# Mutations in a nanobody against a GPW/gp25 family protein

The target, a GPW/gp25 family protein from Hyphomicrobiales: MQIAFPYTFDANRSTALAIGPAHVRQMLEQLLFTMPGERVNRPDFGCGIQRMVFAPQSTEVMATLQALVESEIHRWMGDVISLRKLEVFSEDATLRVLLEYQLPRDNTVRAERFERTV

The starting nanobody: QVQLVESGGGLVQPGGSLRLSCVDSRSTEPVLVDNWYRQAPGKERELVAALVDDGYTKYADSVKGRFTISRDNAKNTVYLQMRDLKPEDTAVYYCNLVYLATYRFSPWGQGTQVTVSS

The two are predicted to dock like this:
Amino acid sequence: MQIAFPYTFDANRSTALAIGPAHVRQMLEQLLFTMPGERVNRPDFGCGIQRMVFAPQSTEVMATLQALVESEIHRWMGDVISLRKLEVFSEDATLRVLLEYQLPRDNTVRAERFERTV
Amino acid sequence: QVQLVESGGGLVQPGGSLRLSCVDSRSTEPVLVDNWYRQAPGKERELVAALVDDGYTKYADSVKGRFTISRDNAKNTVYLQMRDLKPEDTAVYYCNLVYLATYRFSPWGQGTQVTVSS
């Protein structure tokens, strides 16, 4: 439902809304592949990054796409993770996103790979 | 057809400053990402700076702290303020836009030459 309540210190709500590593991956996947407007109550949520698989395969396009993904992560998940590395590229109609991020609650570093074949 | 016109380049000594401008002749379309790219002789075009419509900025590591991207919506103009210029900043600079409604990149313009030499 809601991603986070970074401005609240309600112990009961914070405990009920604690975000584990599996939920972080799910949030990232939703953010990357939800189309803007797909969520009625949050029409600005989602990169819809799969729509970019048809863009020309070039360093310029991939660098701009990385900036878009970084922006979305910062906007929606800035209180949940600290992004360390991001790579986006397309290969044979498959879009791949490689993320390295740090969880602030225990400082662990995770690397995640996401794919969407069009 | 969209036509971006870059201007403000020139010859400058190391340590100098320039402000590049880019005017979008199709001022009615909302922009998702404003980009500045550059291409040095014999090299591929690279992203220098990106500005996402939510205010997020991204800079190439080689220009962080020296370059600032901005947009003046009233003039439909994108700027790149360059400070502390170095010989390695010598390149043709291009602006480019991603449009919000289509997620498509604008055509490339002619660019503006920046030459940094003593």
């Amino acid at each position: 439902m809601q991603i986070a309540f970074p401005y609240t210190f309600d112990a009961n709500r914070s405990t009920a809304l604690a975000i584990g590593p599996a939920h972080v991956r799910q949030m990232l996947e939703q953010l990357l592949f939800t189309m803007p407007g797909e969520r009625v109550n949050r029409p600005d949520f989602g990169c819809g990054i799969q729509r970019m698989v048809f863009a020309p395969q070039s360093t310029e396009v991939m660098a701009t796409l990385q900036a878009l993904v970084e922006s979305e992560i910062h906007r929606w998940m800035g209180d949940v993770i600290s992004l360390r590395k991001l790579e986006v590229f397309s290969e044979d109609a498959t879009l791949r996103v490689l993320l390295e991020y740090q969880l602030p609650r225990d400082n662990t570093v995770r690397a995640e790979r996401f794919e969407r074949t069009v | 057809q969209v036509q971006l016109v870059e201007s403000g380049g020139g010859l400058v000594q190391p340590g100098g400053s320039l402000r590049l401008s880019c005017v979008d002749s199709r001022s009615t379309e909302p922009v998702l990402v404003d980009n500045w790219y550059r291409q040095a002789p014999g090299k591929e075009r690279e992203l220098v700076a990106a500005l996402v419509d939510d205010g997020y900025t991204k800079y190439a590591d080689s220009v962080k702290g020296r370059f600032t991207i901005s947009r003046d919506n009233a003039k439909n103009t994108v700027y790149l303020q360059m400070r502390d210029l170095k010989p390695e900043d010598t390149a043709v600079y291009y602006c480019n836009l991603v449009y919000l409604a289509t997620y498509r990149f604008s055509p490339w313009g002619q660019g503006t030459q920046v030459t940094v030499s003593s």

The site was largely helical. The target's Val61, Thr64 and Leu68 offered a mostly nonpolar surface, bordered by Arg51 and Met52, by Glu60, and by the polar Glu70, Ser71 and His74. Numbering is sequential along each chain, not by an antibody scheme.

All structures and binding effects came from computation, not measurement. Each trial mutated the best design so far, the incumbent, and was compared with it.

## Trial 1: V33L and Y103S

The binder's Val33, in CDR1, touched the target's Thr64, while Tyr103, in CDR3, lay against Arg51 and Met52. With V33L and Y103S, predicted affinity worsened greatly. No reliable bound arrangement emerged. Crowding by leucine or loss of the aromatic ring could have been responsible.

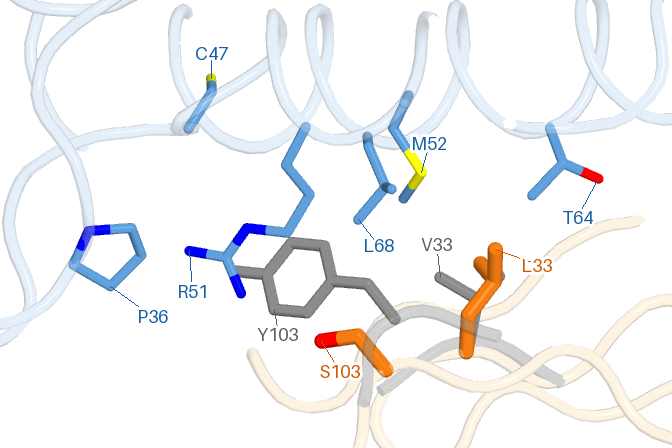
Y103S and V33L overlaid on the incumbent's pose, with old side chains gray, new ones orange, and target residues, including Arg51, Met52 and Thr64, blue. Only one of the repeated predictions is pictured each time, with dashes for its possible hydrogen bonds; the text counts only contacts that most of the models share.

## Trial 2: D34S and D54W

Asp34, in CDR1, had no steady target contact; Asp54, in CDR2, hydrogen-bonded to the target's Ser71. D34S with D54W gave a better predicted binder, which became the incumbent. Ser34 also lacked a steady contact, but Trp54 spread across the target's Ser71, His74 and Arg75. An indole suits histidine and arginine neighbours and probably supplied the gain, although neither mutation was tried alone.

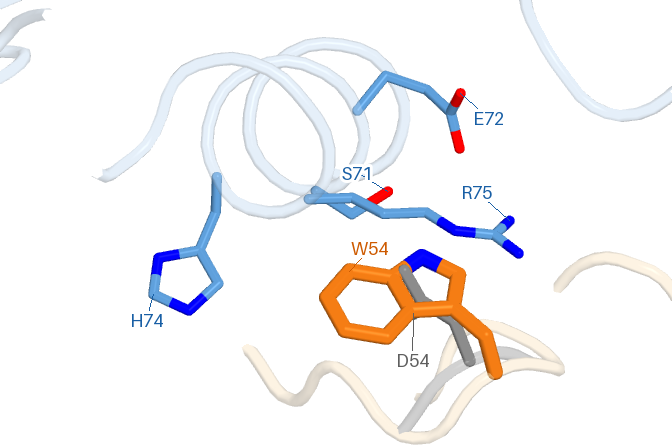
D54W beside the target's Ser71, His74 and Arg75.

## Trial 3: F105T

Phe105, in CDR3, rested on the target's Met52, Val61 and Thr64. Under the F105T variant, the modelled interaction was strongly disfavoured. The nanobody could no longer be placed with confidence, suggesting that threonine was too small and polar to cover this patch.

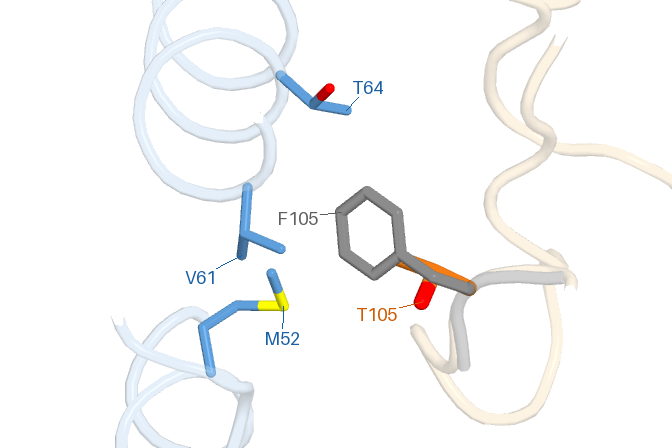
F105T beside the target's Met52, Val61 and Thr64.

## Trial 4: Y103W

The binder's Tyr103 lay against the target's Arg51 and Met52, hydrogen-bonding to Arg51 and the Cys47 backbone. Introduced into the incumbent, Y103W produced essentially no net change in predicted binding and was not kept. Tryptophan touched Cys47, Arg51, Met52 and Leu68 without those hydrogen bonds, and the binder's Tyr56 lost its bond to Glu70. Wider packing apparently offset the polar losses.

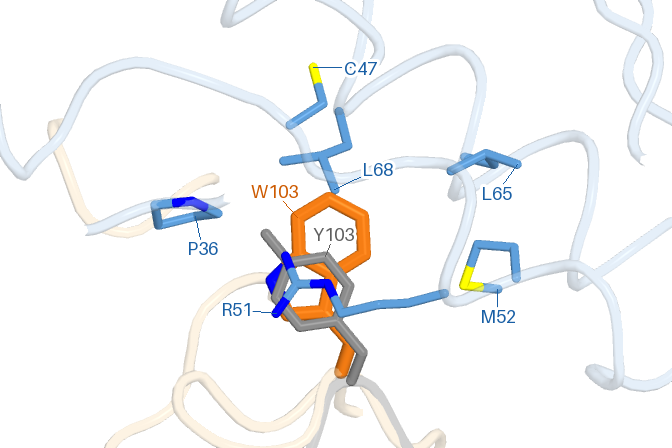
Y103W among the target's Cys47, Arg51, Met52 and Leu68.

## Trial 5: F105Y

F105Y added a hydroxyl to the ring covering the target's Met52, Val61 and Thr64. In this binder, it was a setback for computed binding. Tyr105 kept Val61 and Thr64 and hydrogen-bonded to the Val61 backbone, but lost Met52. The new bond may not have repaid the cost of burying a polar group.

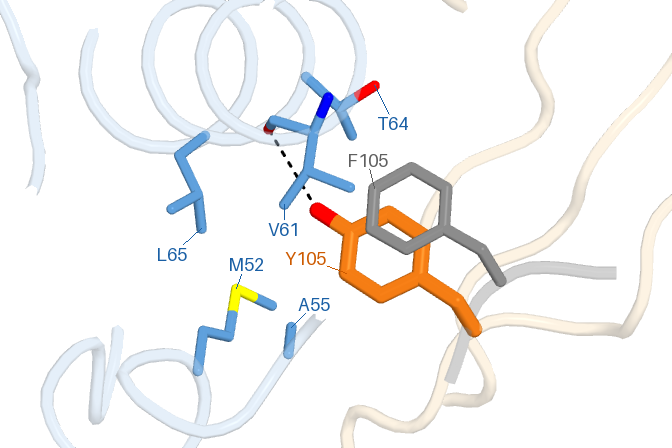
F105Y near the target's Met52, Val61 and Thr64.

## Trial 6: W54F

W54F shrank the CDR2 ring spanning the target's Ser71, His74 and Arg75. Predicted affinity fell sharply. Phe54 reached only Arg75, and the binder's Asn35 stopped packing against Thr64. Aromatic character alone seemed insufficient without the indole's breadth.

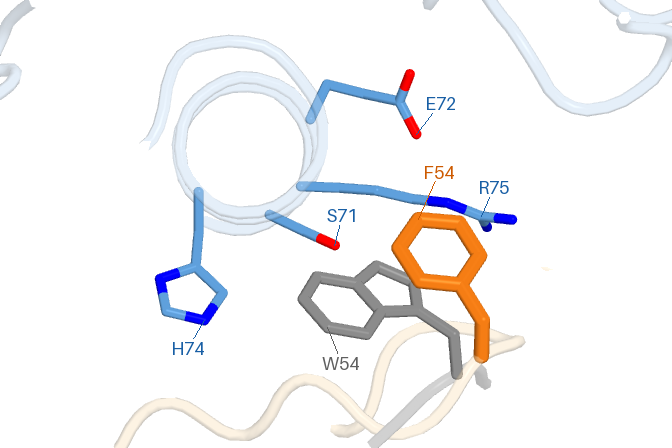
W54F beside the target's Ser71, His74 and Arg75.

## Trial 7: Y103F and F105S

The binder's Tyr103 engaged Cys47, Arg51 and Met52, and its Phe105 covered Met52, Val61 and Thr64. Y103F with F105S made a worse predicted binder. Phe103 met the target's Arg51, Leu65 and Leu68 without hydrogen bonds, while Ser105 only grazed Val61. Contacts shifted elsewhere too: the binder's Val98 gained Thr64, while its Asn35 and Tyr37 lost interactions there. This rearrangement perhaps compensated in part for the missing ring and hydroxyl.

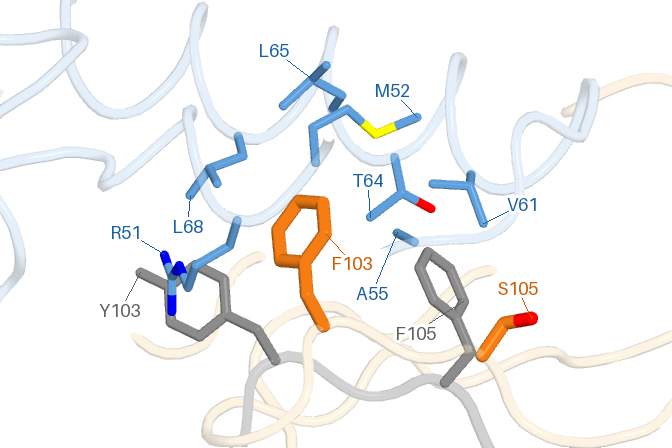
Y103F and F105S near the target's Arg51, Val61, Leu65 and Leu68.

## Trial 8: W54Y and Y56Q

In CDR2, Trp54 covered the target's Ser71, His74 and Arg75; Tyr56 lay along Glu70, Ser71 and His74, hydrogen-bonding to Glu70. With W54Y and Y56Q, the predicted interaction was heavily disfavoured. No dependable pose remained, plausibly because both mutations reduced the aromatic surface against the helix.

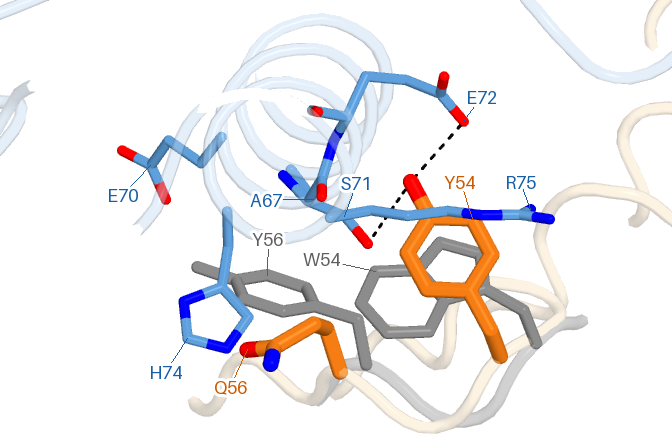
W54Y and Y56Q near the target's Glu70, Ser71, His74 and Arg75.

## Trial 9: V33S

The binder's Val33 sat against the target's Thr64. Introduced into the incumbent, V33S produced a gain in predicted binding and was carried forward. Ser33 merely brushed the target's Leu68. Elsewhere in the binder, Trp54 gained a hydrogen bond to Ser71 and Phe105 reached Leu65, while Asn35 lost its hold on Thr64 and Tyr37 its bond to the Glu60 backbone. The smaller residue may have let the nanobody settle differently.

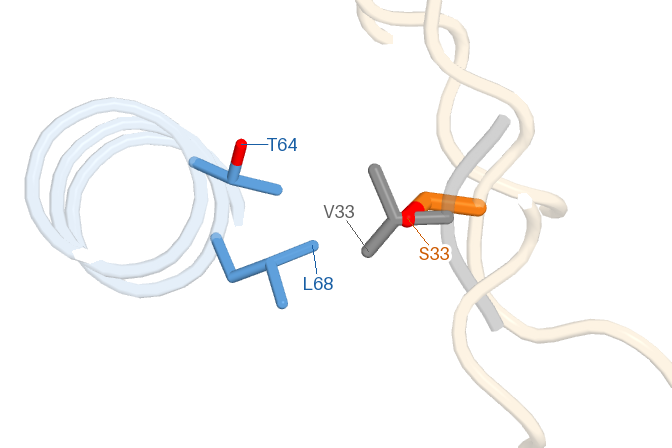
V33S beside the target's Thr64 and Leu68.

## Trial 10: N35D and K58P

Asn35, in CDR1, now scarcely reached the target's Thr64; Lys58, in CDR2, lay against Ala67 and formed a salt bridge with Glu70. In this binder, N35D with K58P was a major setback for modelled binding. No convincing complex formed. Proline removed the positive charge and may have distorted the backbone, though aspartate near the interface could also have been costly.

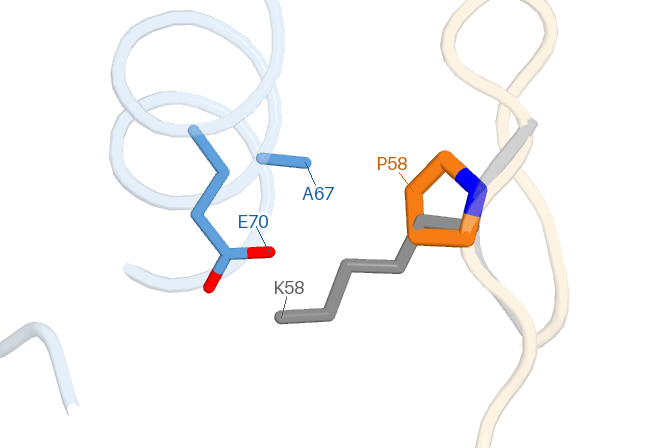
K58P overlaid on the incumbent's pose, with the target's Ala67 and Glu70.

## Trial 11: Y56S and K58R

The binder's Tyr56 and Lys58 both held the target's Glu70, by hydrogen bond and salt bridge respectively. With Y56S and K58R, computed affinity worsened greatly, and the pose became uncertain. Since arginine preserved the charge, loss of the tyrosine ring was the likelier cause, though it was not isolated.

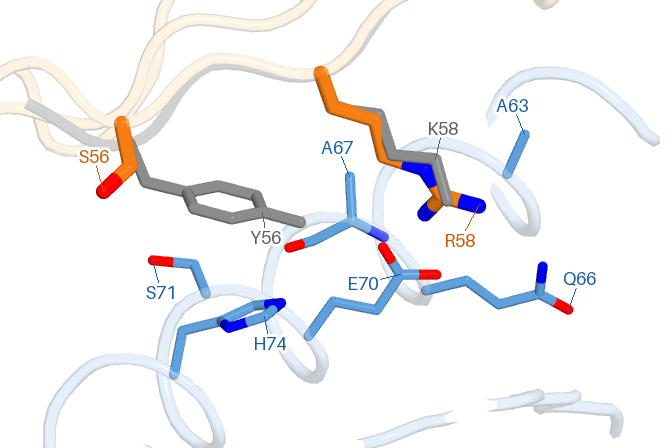
K58R and Y56S overlaid on the incumbent's pose, near the target's Ala67, Glu70 and His74.

## Trial 12: L100K and T102N

Neither Leu100 nor Thr102, both in CDR3, touched the target steadily. L100K with T102N gave a better predicted binder and the next incumbent. Both new residues only skimmed the target's Arg51, so the contacts did not explain the gain.

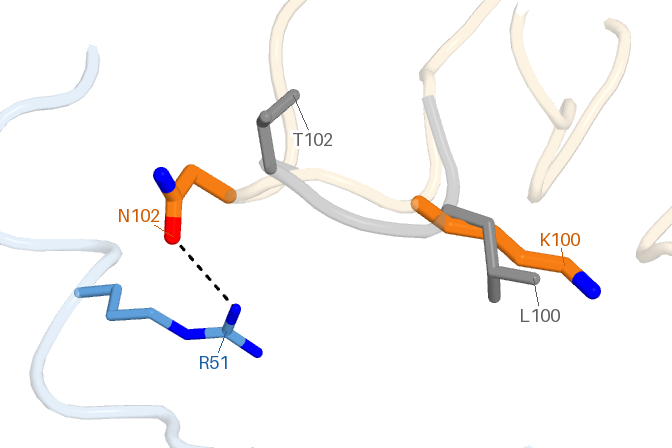
T102N and L100K beside the target's Arg51.

## Trial 13: T28I and V98T

Thr28, in CDR1, had no lasting target contact, whereas Val98, in CDR3, now rested on the target's Leu68. Under T28I and V98T, the modelled interaction was strongly disfavoured. No reliable pose was found, and the earlier contacts pointed tentatively to position 98.

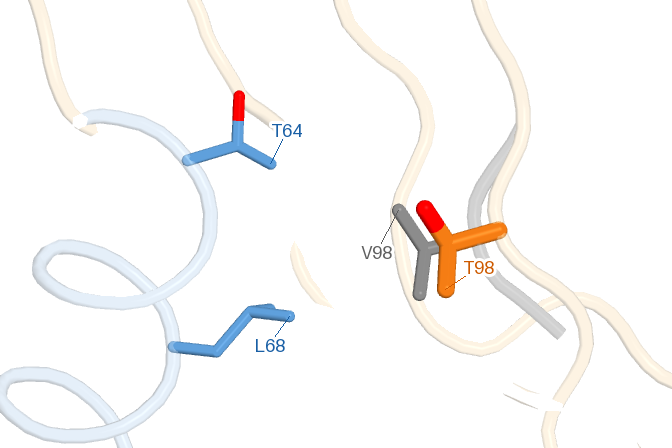
V98T overlaid on the incumbent's pose, with the target's Thr64 and Leu68.

## Trial 14: V98T

V98T alone exchanged a methyl for a hydroxyl in the side chain touching the target's Leu68. Introduced into the incumbent, it produced a large loss in predicted binding, again without a settled pose. This mutation thus sufficed for a loss like the preceding one. Threonine nearly matches valine in shape, so polarity was the probable cause.

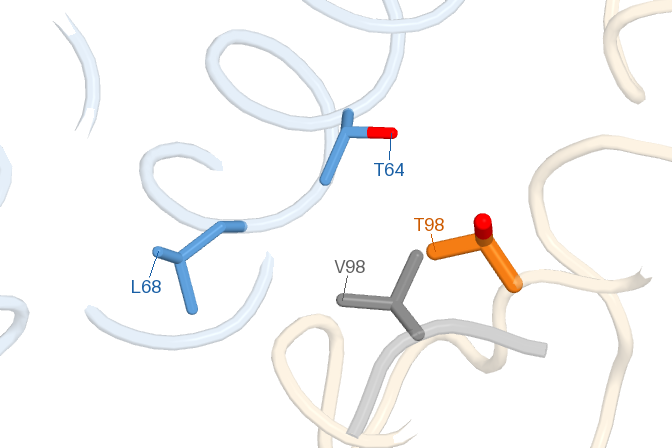
V98T beside the target's Thor64 and Leu68.

## Trial 15: V31T and V98T

Val31, in CDR1, had no steady partner on the target, while Val98 touched its Leu68. In this binder, V31T with V98T was a severe setback for computed binding. The pose was again unresolved; the CDR1 mutation evidently did not rescue Thr98.

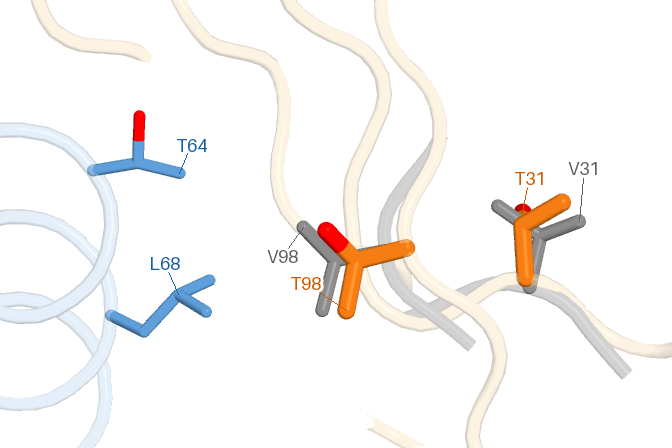
V98T and V31T overlaid on the incumbent's pose, with the target's Thr64 and Leu68.

## Trial 16: Y103D and F105Q

The binder's Tyr103 hydrogen-bonded to the Cys47 backbone and contacted Arg51, Met52, Leu65 and Leu68; its Phe105 covered Val61, Thr64 and Leu65. With Y103D and F105Q, predicted affinity dropped steeply. Asp103 formed a salt bridge with Arg51, Gln105 hydrogen-bonded to Thr64, and further polar contacts appeared at the target's Glu60 and Glu70. These apparently could not replace the burial of nonpolar surface.

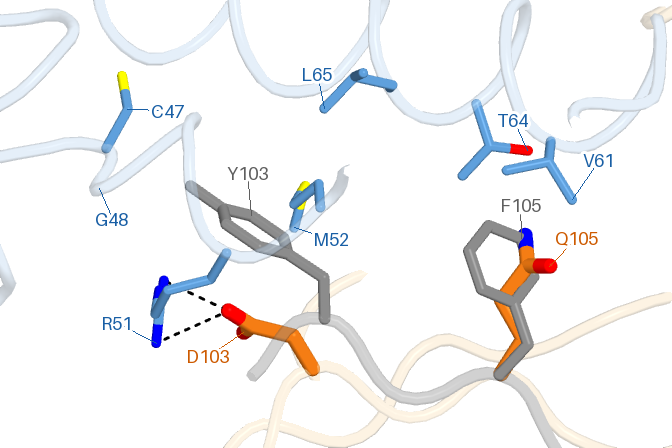
Y103D and F105Q near the target's Arg51, Met52, Val61 and Thr64.

## The final design and the target's preferences

The best design came from trial 12 and carried V33S, D34S, D54W, L100K and T102N. It was predicted to bind far better than the starting nanobody, through a confidently modelled interface.

Its sequence: QVQLVESGGGLVQPGGSLRLSCVDSRSTEPVLSSNWYRQAPGKERELVAALVDWGYTKYADSVKGRFTISRDNAKNTVYLQMRDLKPEDTAVYYCNLVYKANYRFSPWGQGTQVTVSS

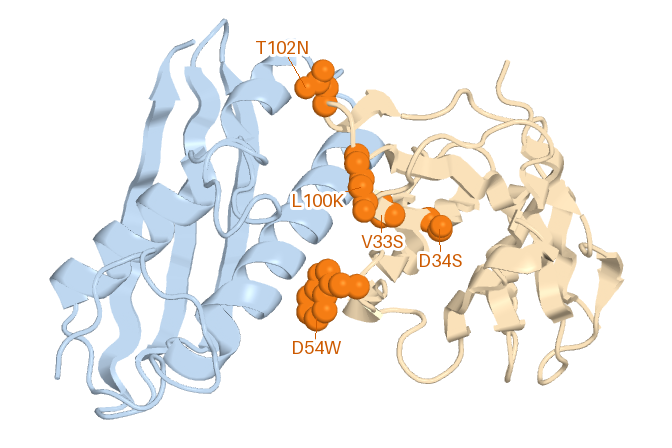
The final complex, with the target pale blue, the binder pale orange and the mutated side chains as orange spheres.

The predictions favoured nonpolar cover for the target's Val61, Thr64, Leu65 and Leu68. CDR3 supplied it with valine at 98, phenylalanine at 105 and a large aromatic at 103, where tyrosine and tryptophan fared about equally. Along the target's Glu70 to Arg75, they favoured tryptophan at binder position 54 and, on the evidence of paired mutations only, tyrosine at 56 and lysine at 58. Serine was preferred to valine at 33. The framework's Tyr37, Arg45 and Trp108 met the target's Glu60 but were never varied.

The changes to avoid, by these predictions, were smaller rings at 54 and polar replacements at 98 or 105, even when the latter brought a new hydrogen bond.